Biochemist: The target is the ribosomal silencing factor RsfS from unclassified Candidatus Omnitrophota: MDSFEKVYLVARLAQDKKAEDIKLLDMRGVSNFCDFFVLLTVSSSRRAQAVSDSIKEELLKQQVRHKAEEGTPESGWLLLDLYDVVVHIFDAQAREFFNLDRLWADAPSLEFPLKKHVSKQGRKSSHRTPRQKTQ

The starting design is a 73-residue minibinder: GPSKEDVEKLAEQIEYYKKIFPSVDPEGIEKIKEAVRNGKSADEVKKLVRKVMSKYPLYMRILSKIVDFLLNN

Modelled complex:
Amino acid sequence: MDSFEKVYLVARLAQDKKAEDIKLLDMRGVSNFCDFFVLLTVSSSRRAQAVSDSIKEELLKQQVRHKAEEGTPESGWLLLDLYDVVVHIFDAQAREFFNLDRLWADAPSLEFPLKKHVSKQGRKSSHRTPRQKTQ
Amino acid sequence: GPSKEDVEKLAEQIEYYKKIFPSVDPEGIEKIKEAVRNGKSADEVKKLVRKVMSKYPLYMRILSKIVDFLLNN
């Protein structure tokens, strides 16, 4: 499974579990940490667990294993390492407090959810990010 | 050097890790905070972060990024 396919699958699974404020950061030109970050916010520790379990179960069906999980659902910041994708499962307080969006402001973001209309604007990100439309 | 505001923001974020991992090493977390407040360099603070948080490589790498962001900017 390529890293683009994985990051969008993760984002869709999180959305299905009612995660909010889902943001996809393209880390490839910015850090050797991984290819993509997924940032998301959940309203409860039960929802944090449900998101993590959904991702791990679906990837395992496709013979993709997670590498590690750090933190706990109750801590307000759970990390799921999927090798080329790292998923940050925050509560609202931790999301605002750590503000990883600002920490990695030079990482381009990917459009999510995808629009219904596919755009020809699949160019590299710059300081000015054009809106992508998908169909 | 870093501003007083950036040092305090970094110290508050380091303190938050006790909330995330109360059993990891609360004395180690205090040592990192102390190093920040005593004006240690980003490199010195990151060395201590790597030692204290070696069991949590994702959090360790993120805190190291935060240290660079707040102490080297």

How does it sit?

Structural biologist: Every structure and binding outcome here is computed, not measured. Binder helix 1 lays Q13 and Y16 against target F97 and F98. Helix 4 covers target F33, W77, L79, L103 and W104, while its backbone at positions 58 and 59 hydrogen-bonds to target E70. Each candidate modifies the template, the best design so far.

Biochemist: What would you expect from E to D at position 30 and Y to M at 59?

Structural biologist: Stronger predicted binding, so this becomes the template. Position 30, in helix 2, makes no lasting target contact. M59 gives up tyrosine's hydrogen bond to the target W77 backbone but still lies against W77 and L79. Flexible methionine may fit there more easily.

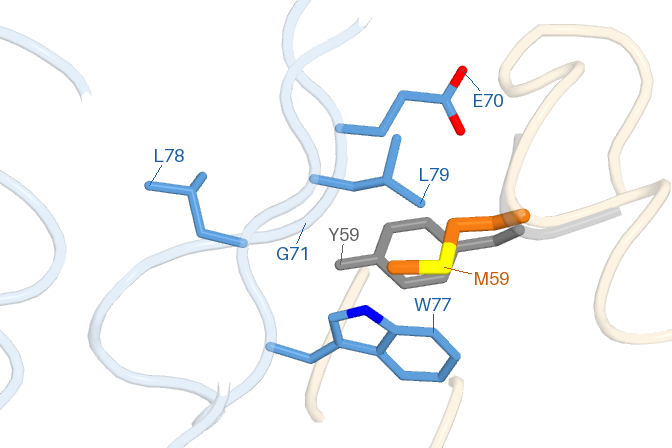
Y to M at 59 near target E70, W77 and L79, with the old side chain gray, the new orange and target residues blue. In every panel, a dashed line is a polar contact in that particular model; the description keeps to bonds found in a majority of the models.

Biochemist: Will binding loosen after Y to R at position 56 and I to T at 62?

Structural biologist: Yes, greatly, the prediction says. Loop position 56 still meets target E70, but position 62 trades target F33 for L100. Small, polar threonine probably suits this hydrophobic patch poorly.

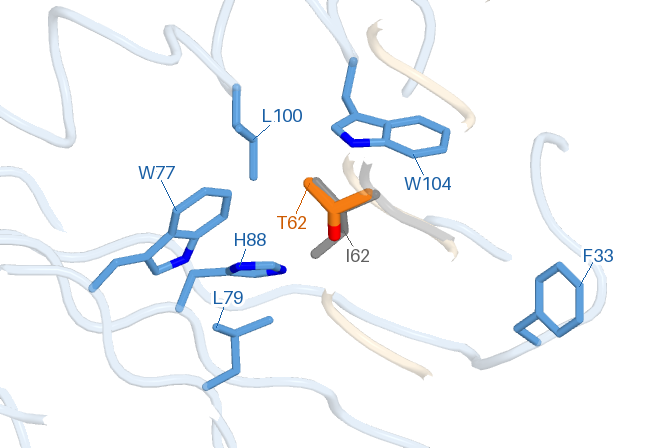
I to T at 62 near target F33, W77 and L100.

Biochemist: How would binding shift with R to D at position 61 and I to W at 62?

Structural biologist: It is predicted to weaken sharply. Aspartate loses arginine's hydrogen bond to target N32 and its contact with F33. Tryptophan reaches target F37 and H88 but also leaves F33, so uncovering that ring may be costly.

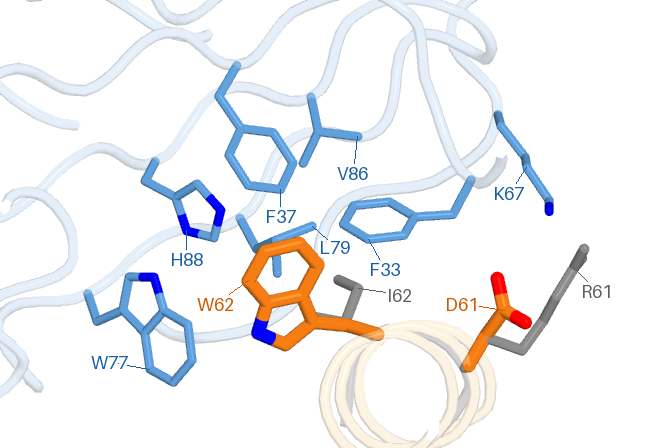
I to W at 62 and R to D at 61 near target F33, F37 and W77, with the old binder overlaid on the new pose.

Biochemist: Where does M to Y at position 59 with K to M at 65 land?

Structural biologist: Far below the template, as modelled. Tyrosine regains its bond to the target W77 backbone, while position 65 moves from target L103 toward S31, F33 and F37. Extra contacts need not mean a better fit.

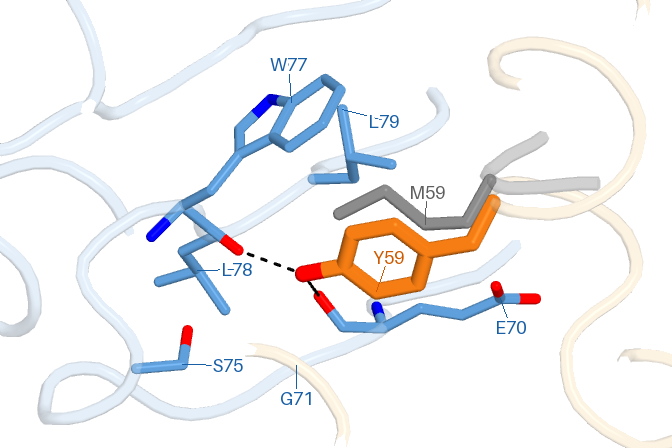
M to Y at 59 near target E70, G71 and W77.

Biochemist: Rate L to S at position 58 with R to K at 61: helps, hurts, or neutral?

Structural biologist: Neutral in prediction, so the template stays. Serine hydrogen-bonds to target E70 and D81, perhaps offsetting reduced packing. Lysine keeps target F33 but drops the N32 bond, which thus looks dispensable.

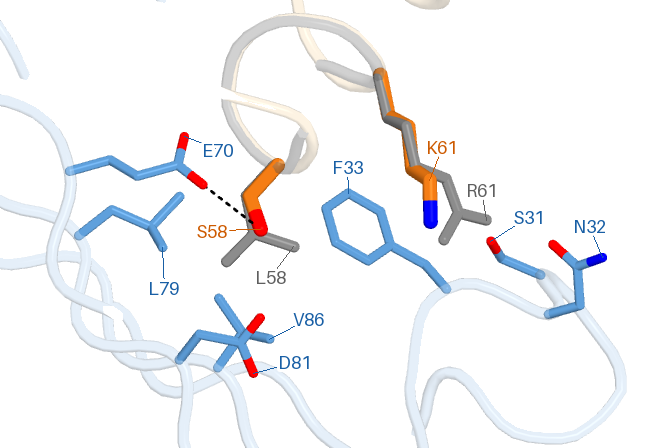
L to S at 58 and R to K at 61 near target N32, F33, E70 and D81.

Biochemist: What would you expect from Y to F at position 17 and R to K at 61?

Structural biologist: Expect roughly unchanged binding, and the same template. In helix 1, phenylalanine keeps target F98 and adds W77, while lysine again lacks the bond to target N32. Gains and losses may cancel.

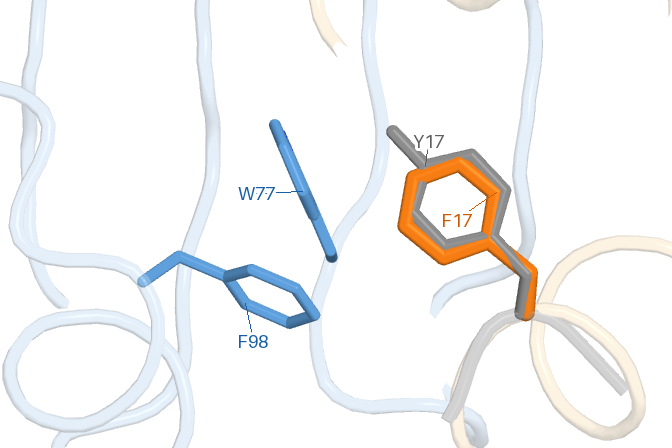
Y to F at 17 near target W77 and F98.

Biochemist: Will the target be held less tightly after Y to H at position 16 and M to Y at 59?

Structural biologist: Yes, far less in the model. Histidine retains target F97 but loses F98 and the hydrogen bond to the S75 backbone. Tyrosine at 59 again adds hydrogen bonds in a losing candidate, though neither replacement is isolated.

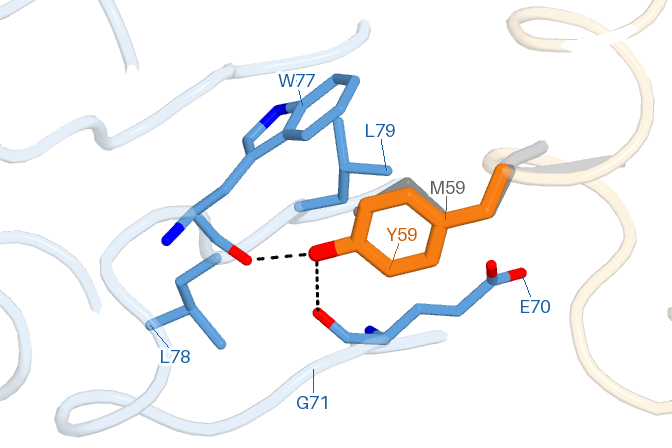
M to Y at 59 near target E70, W77 and L79.

Biochemist: How would binding shift with F to W at position 21 and F to L at 69?

Structural biologist: Predicted binding drops steeply. In the loop, tryptophan presses against target E70 and G71, where phenylalanine only grazes G71. Leucine keeps target L103, but binder K65 loses it and I66 loses target F98. The larger ring may unsettle the fit.

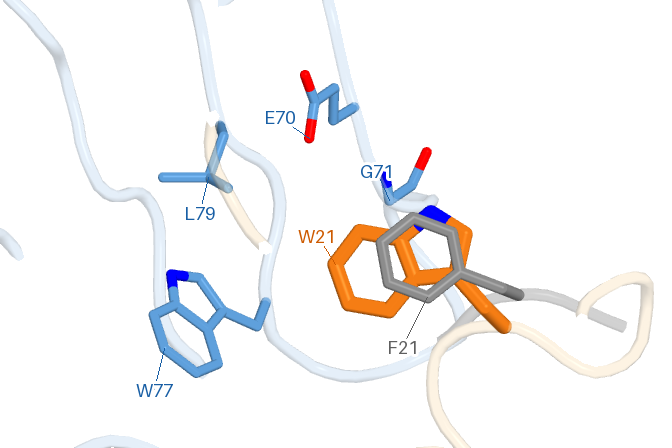
F to W at 21 near target E70 and G71.

Biochemist: Where does I to N at position 20 with K to L at 65 land?

Structural biologist: Far below the template, by prediction. Asparagine loses target G71, W77 and F98, plausibly because an amide suits aromatic surfaces poorly. Leucine, like methionine at 65, leaves target L103 for S31 and F33.

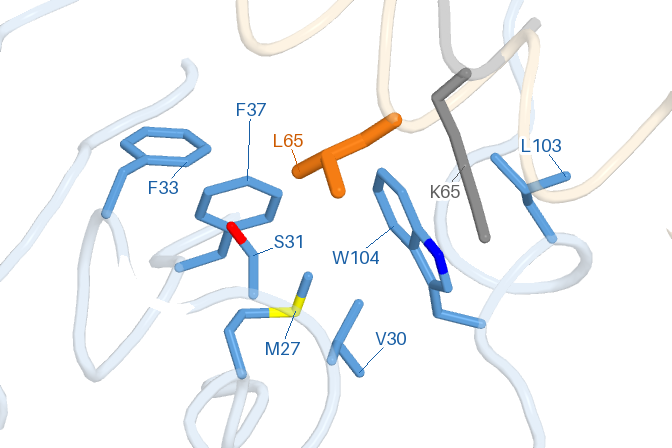
K to L at 65 near target S31, F33, L103 and W104.

Biochemist: Rate Y to T at position 56 with L to P at 58.

Structural biologist: It hurts predicted binding. Threonine loses target E70, and both backbone bonds to that glutamate disappear. Proline has no amide hydrogen to donate, which probably contributes.

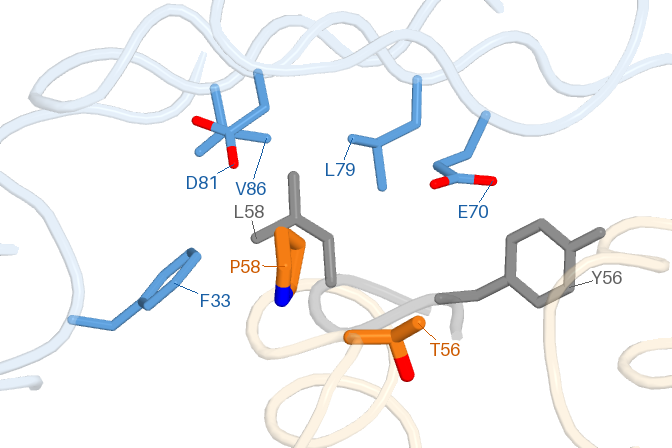
L to P at 58 and Y to T at 56 near target F33, E70 and L79.

Biochemist: What would you expect from E to K at position 12 and L to A at 58?

Structural biologist: Expect stronger binding; both replacements enter the template. Position 12 only brushes target F97 either way. Alanine keeps target F33, L79 and the E70 bond while withdrawing from D81 and V86, perhaps easing crowding. Binder K9 also stops approaching the like-charged target R102.

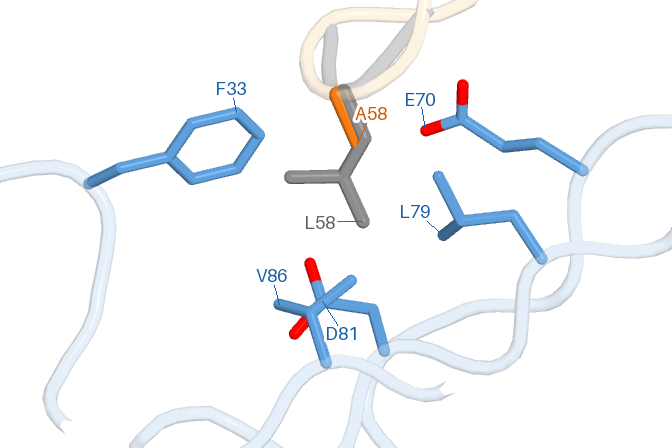
L to A at 58 near target F33, E70, L79 and D81.

Biochemist: Will binding loosen after F to R at position 21 and A to I at 58?

Structural biologist: Yes, by a large predicted margin. Arginine loses target G71. Isoleucine reaches target D81 and V86 but forfeits F33 and the backbone bond to E70, suggesting its branched side chain fits badly.

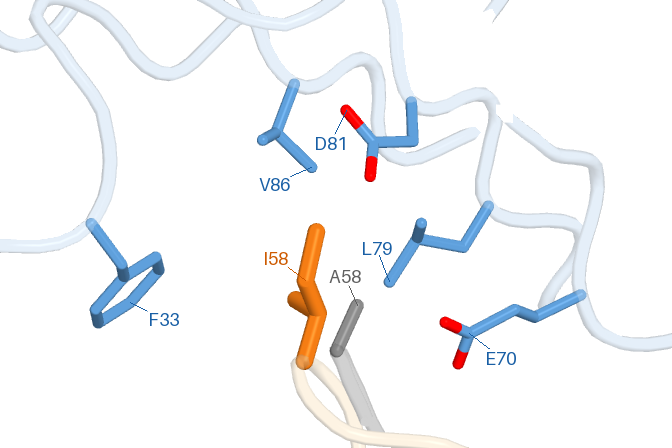
A to I at 58 near target E70, D81 and V86.

Biochemist: How would binding shift with Y to F at position 16 and I to V at 66?

Structural biologist: It weakens in the model. Phenylalanine adds target Q93 and A94 but has no hydroxyl for the S75 backbone. Shorter valine loses target F98 and scarcely reaches L103. Either loss could matter.

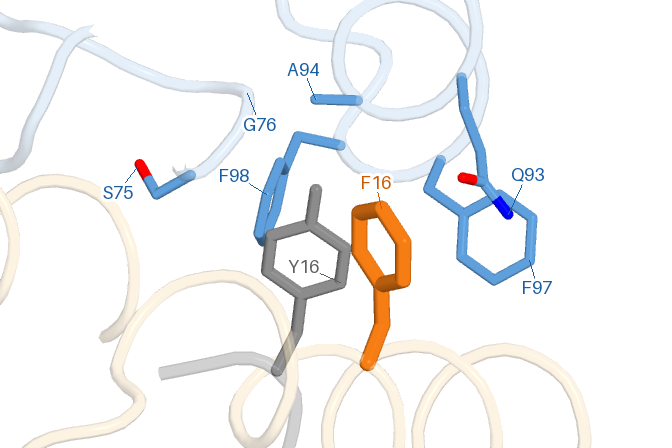
Y to F at 16 near target S75, F97 and F98.

Biochemist: Where does R to Q at position 61 with I to S at 66 land?

Structural biologist: Below the template, as computed. Glutamine keeps target F33 without the N32 bond, much as lysine does. That points tentatively to serine, which largely gives up the hydrophobic contact with target F98 and L103.

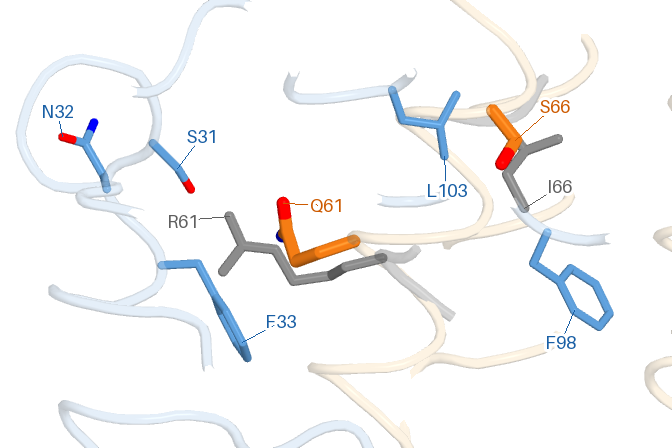
R to Q at 61 and I to S at 66 near target N32, F33, F98 and L103.

Biochemist: Rate K to L at position 19 with R to I at 61.

Structural biologist: It is predicted to hurt. Position 19, in helix 1, slips away from target S75. Isoleucine cannot bond to target N32, and binder I62 loses target F33, possibly the greater cost.

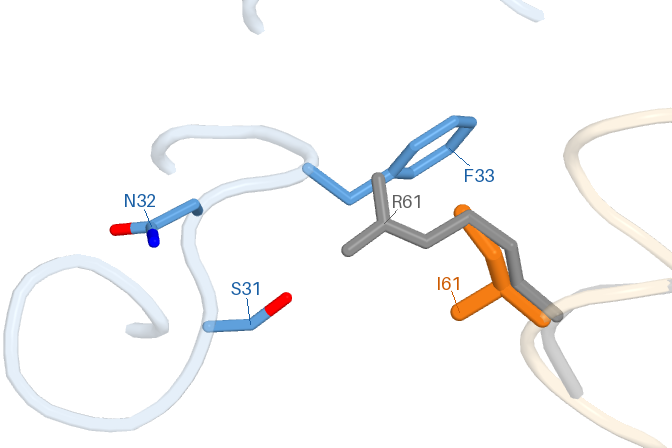
R to I at 61 near target S31, N32 and F33.

Biochemist: What would you expect from Y to I at position 16 and I to W at 66?

Structural biologist: Expect weaker binding. Isoleucine keeps target F97 and F98 but loses the S75 bond. Tryptophan adds target N99 and a bond to the F98 backbone, so either those gains fall short or its bulk carries a cost.

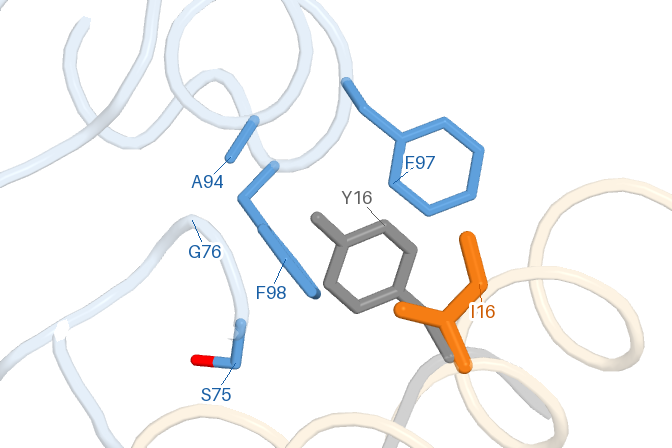
Y to I at 16 near target S75, F97 and F98.

Biochemist: Will the target be bound less tightly after F to L at position 21 and L to R at 70?

Structural biologist: No, more tightly by prediction, and both are kept. Leucine only skims target G71, while binder K9 gains target F97 and binder P22 gains target T72. Arginine brings a previously unengaged helix 4 position near target R102, another positive charge, so the contacts don't readily explain the gain.

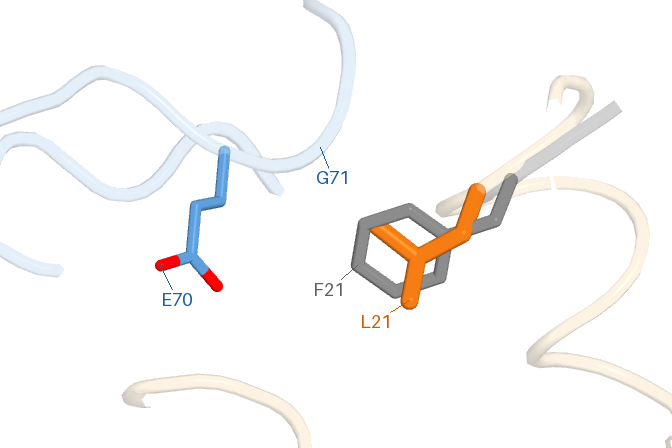
F to L at 21 near target E70 and G71.

Biochemist: Which design is best overall?

Structural biologist: That candidate, with a confidently modelled interface and far better predicted binding than the start. It carries K12, L21, D30, A58, M59 and R70: GPSKEDVEKLAKQIEYYKKILPSVDPEGIDKIKEAVRNGKSADEVKKLVRKVMSKYPAMMRILSKIVDFRLNN

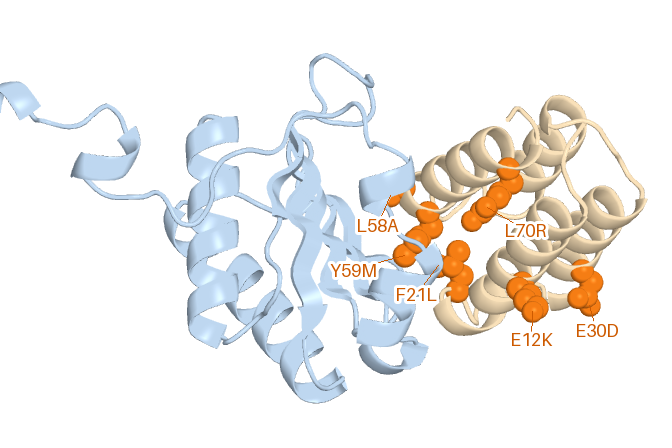
The final complex, target pale blue and binder pale orange, with side chains that differ from the start as orange spheres.

Biochemist: What does this target want from a binder?

Structural biologist: Replacements come in pairs, so individual preferences are inferences. In helix 1, the predictions favor Y16, covering target F97 and F98 while bonding to the S75 backbone, and hydrophobic I20 against target W77 and F98. In helix 4, they favor small A58 and flexible M59, both backbone-bonded to target E70. They also favor medium-sized hydrophobic side chains at 62, against target F33 and W77, and at 66, against target F98 and L103. Long, basic ones suit 61, over target F33, and 65, along target L103 and W104.

They disfavor proline or isoleucine at 58, tyrosine at 59, shrinking or enlarging 62 and 66, removing the positive charge at 61 or 65, and tryptophan or arginine at 21.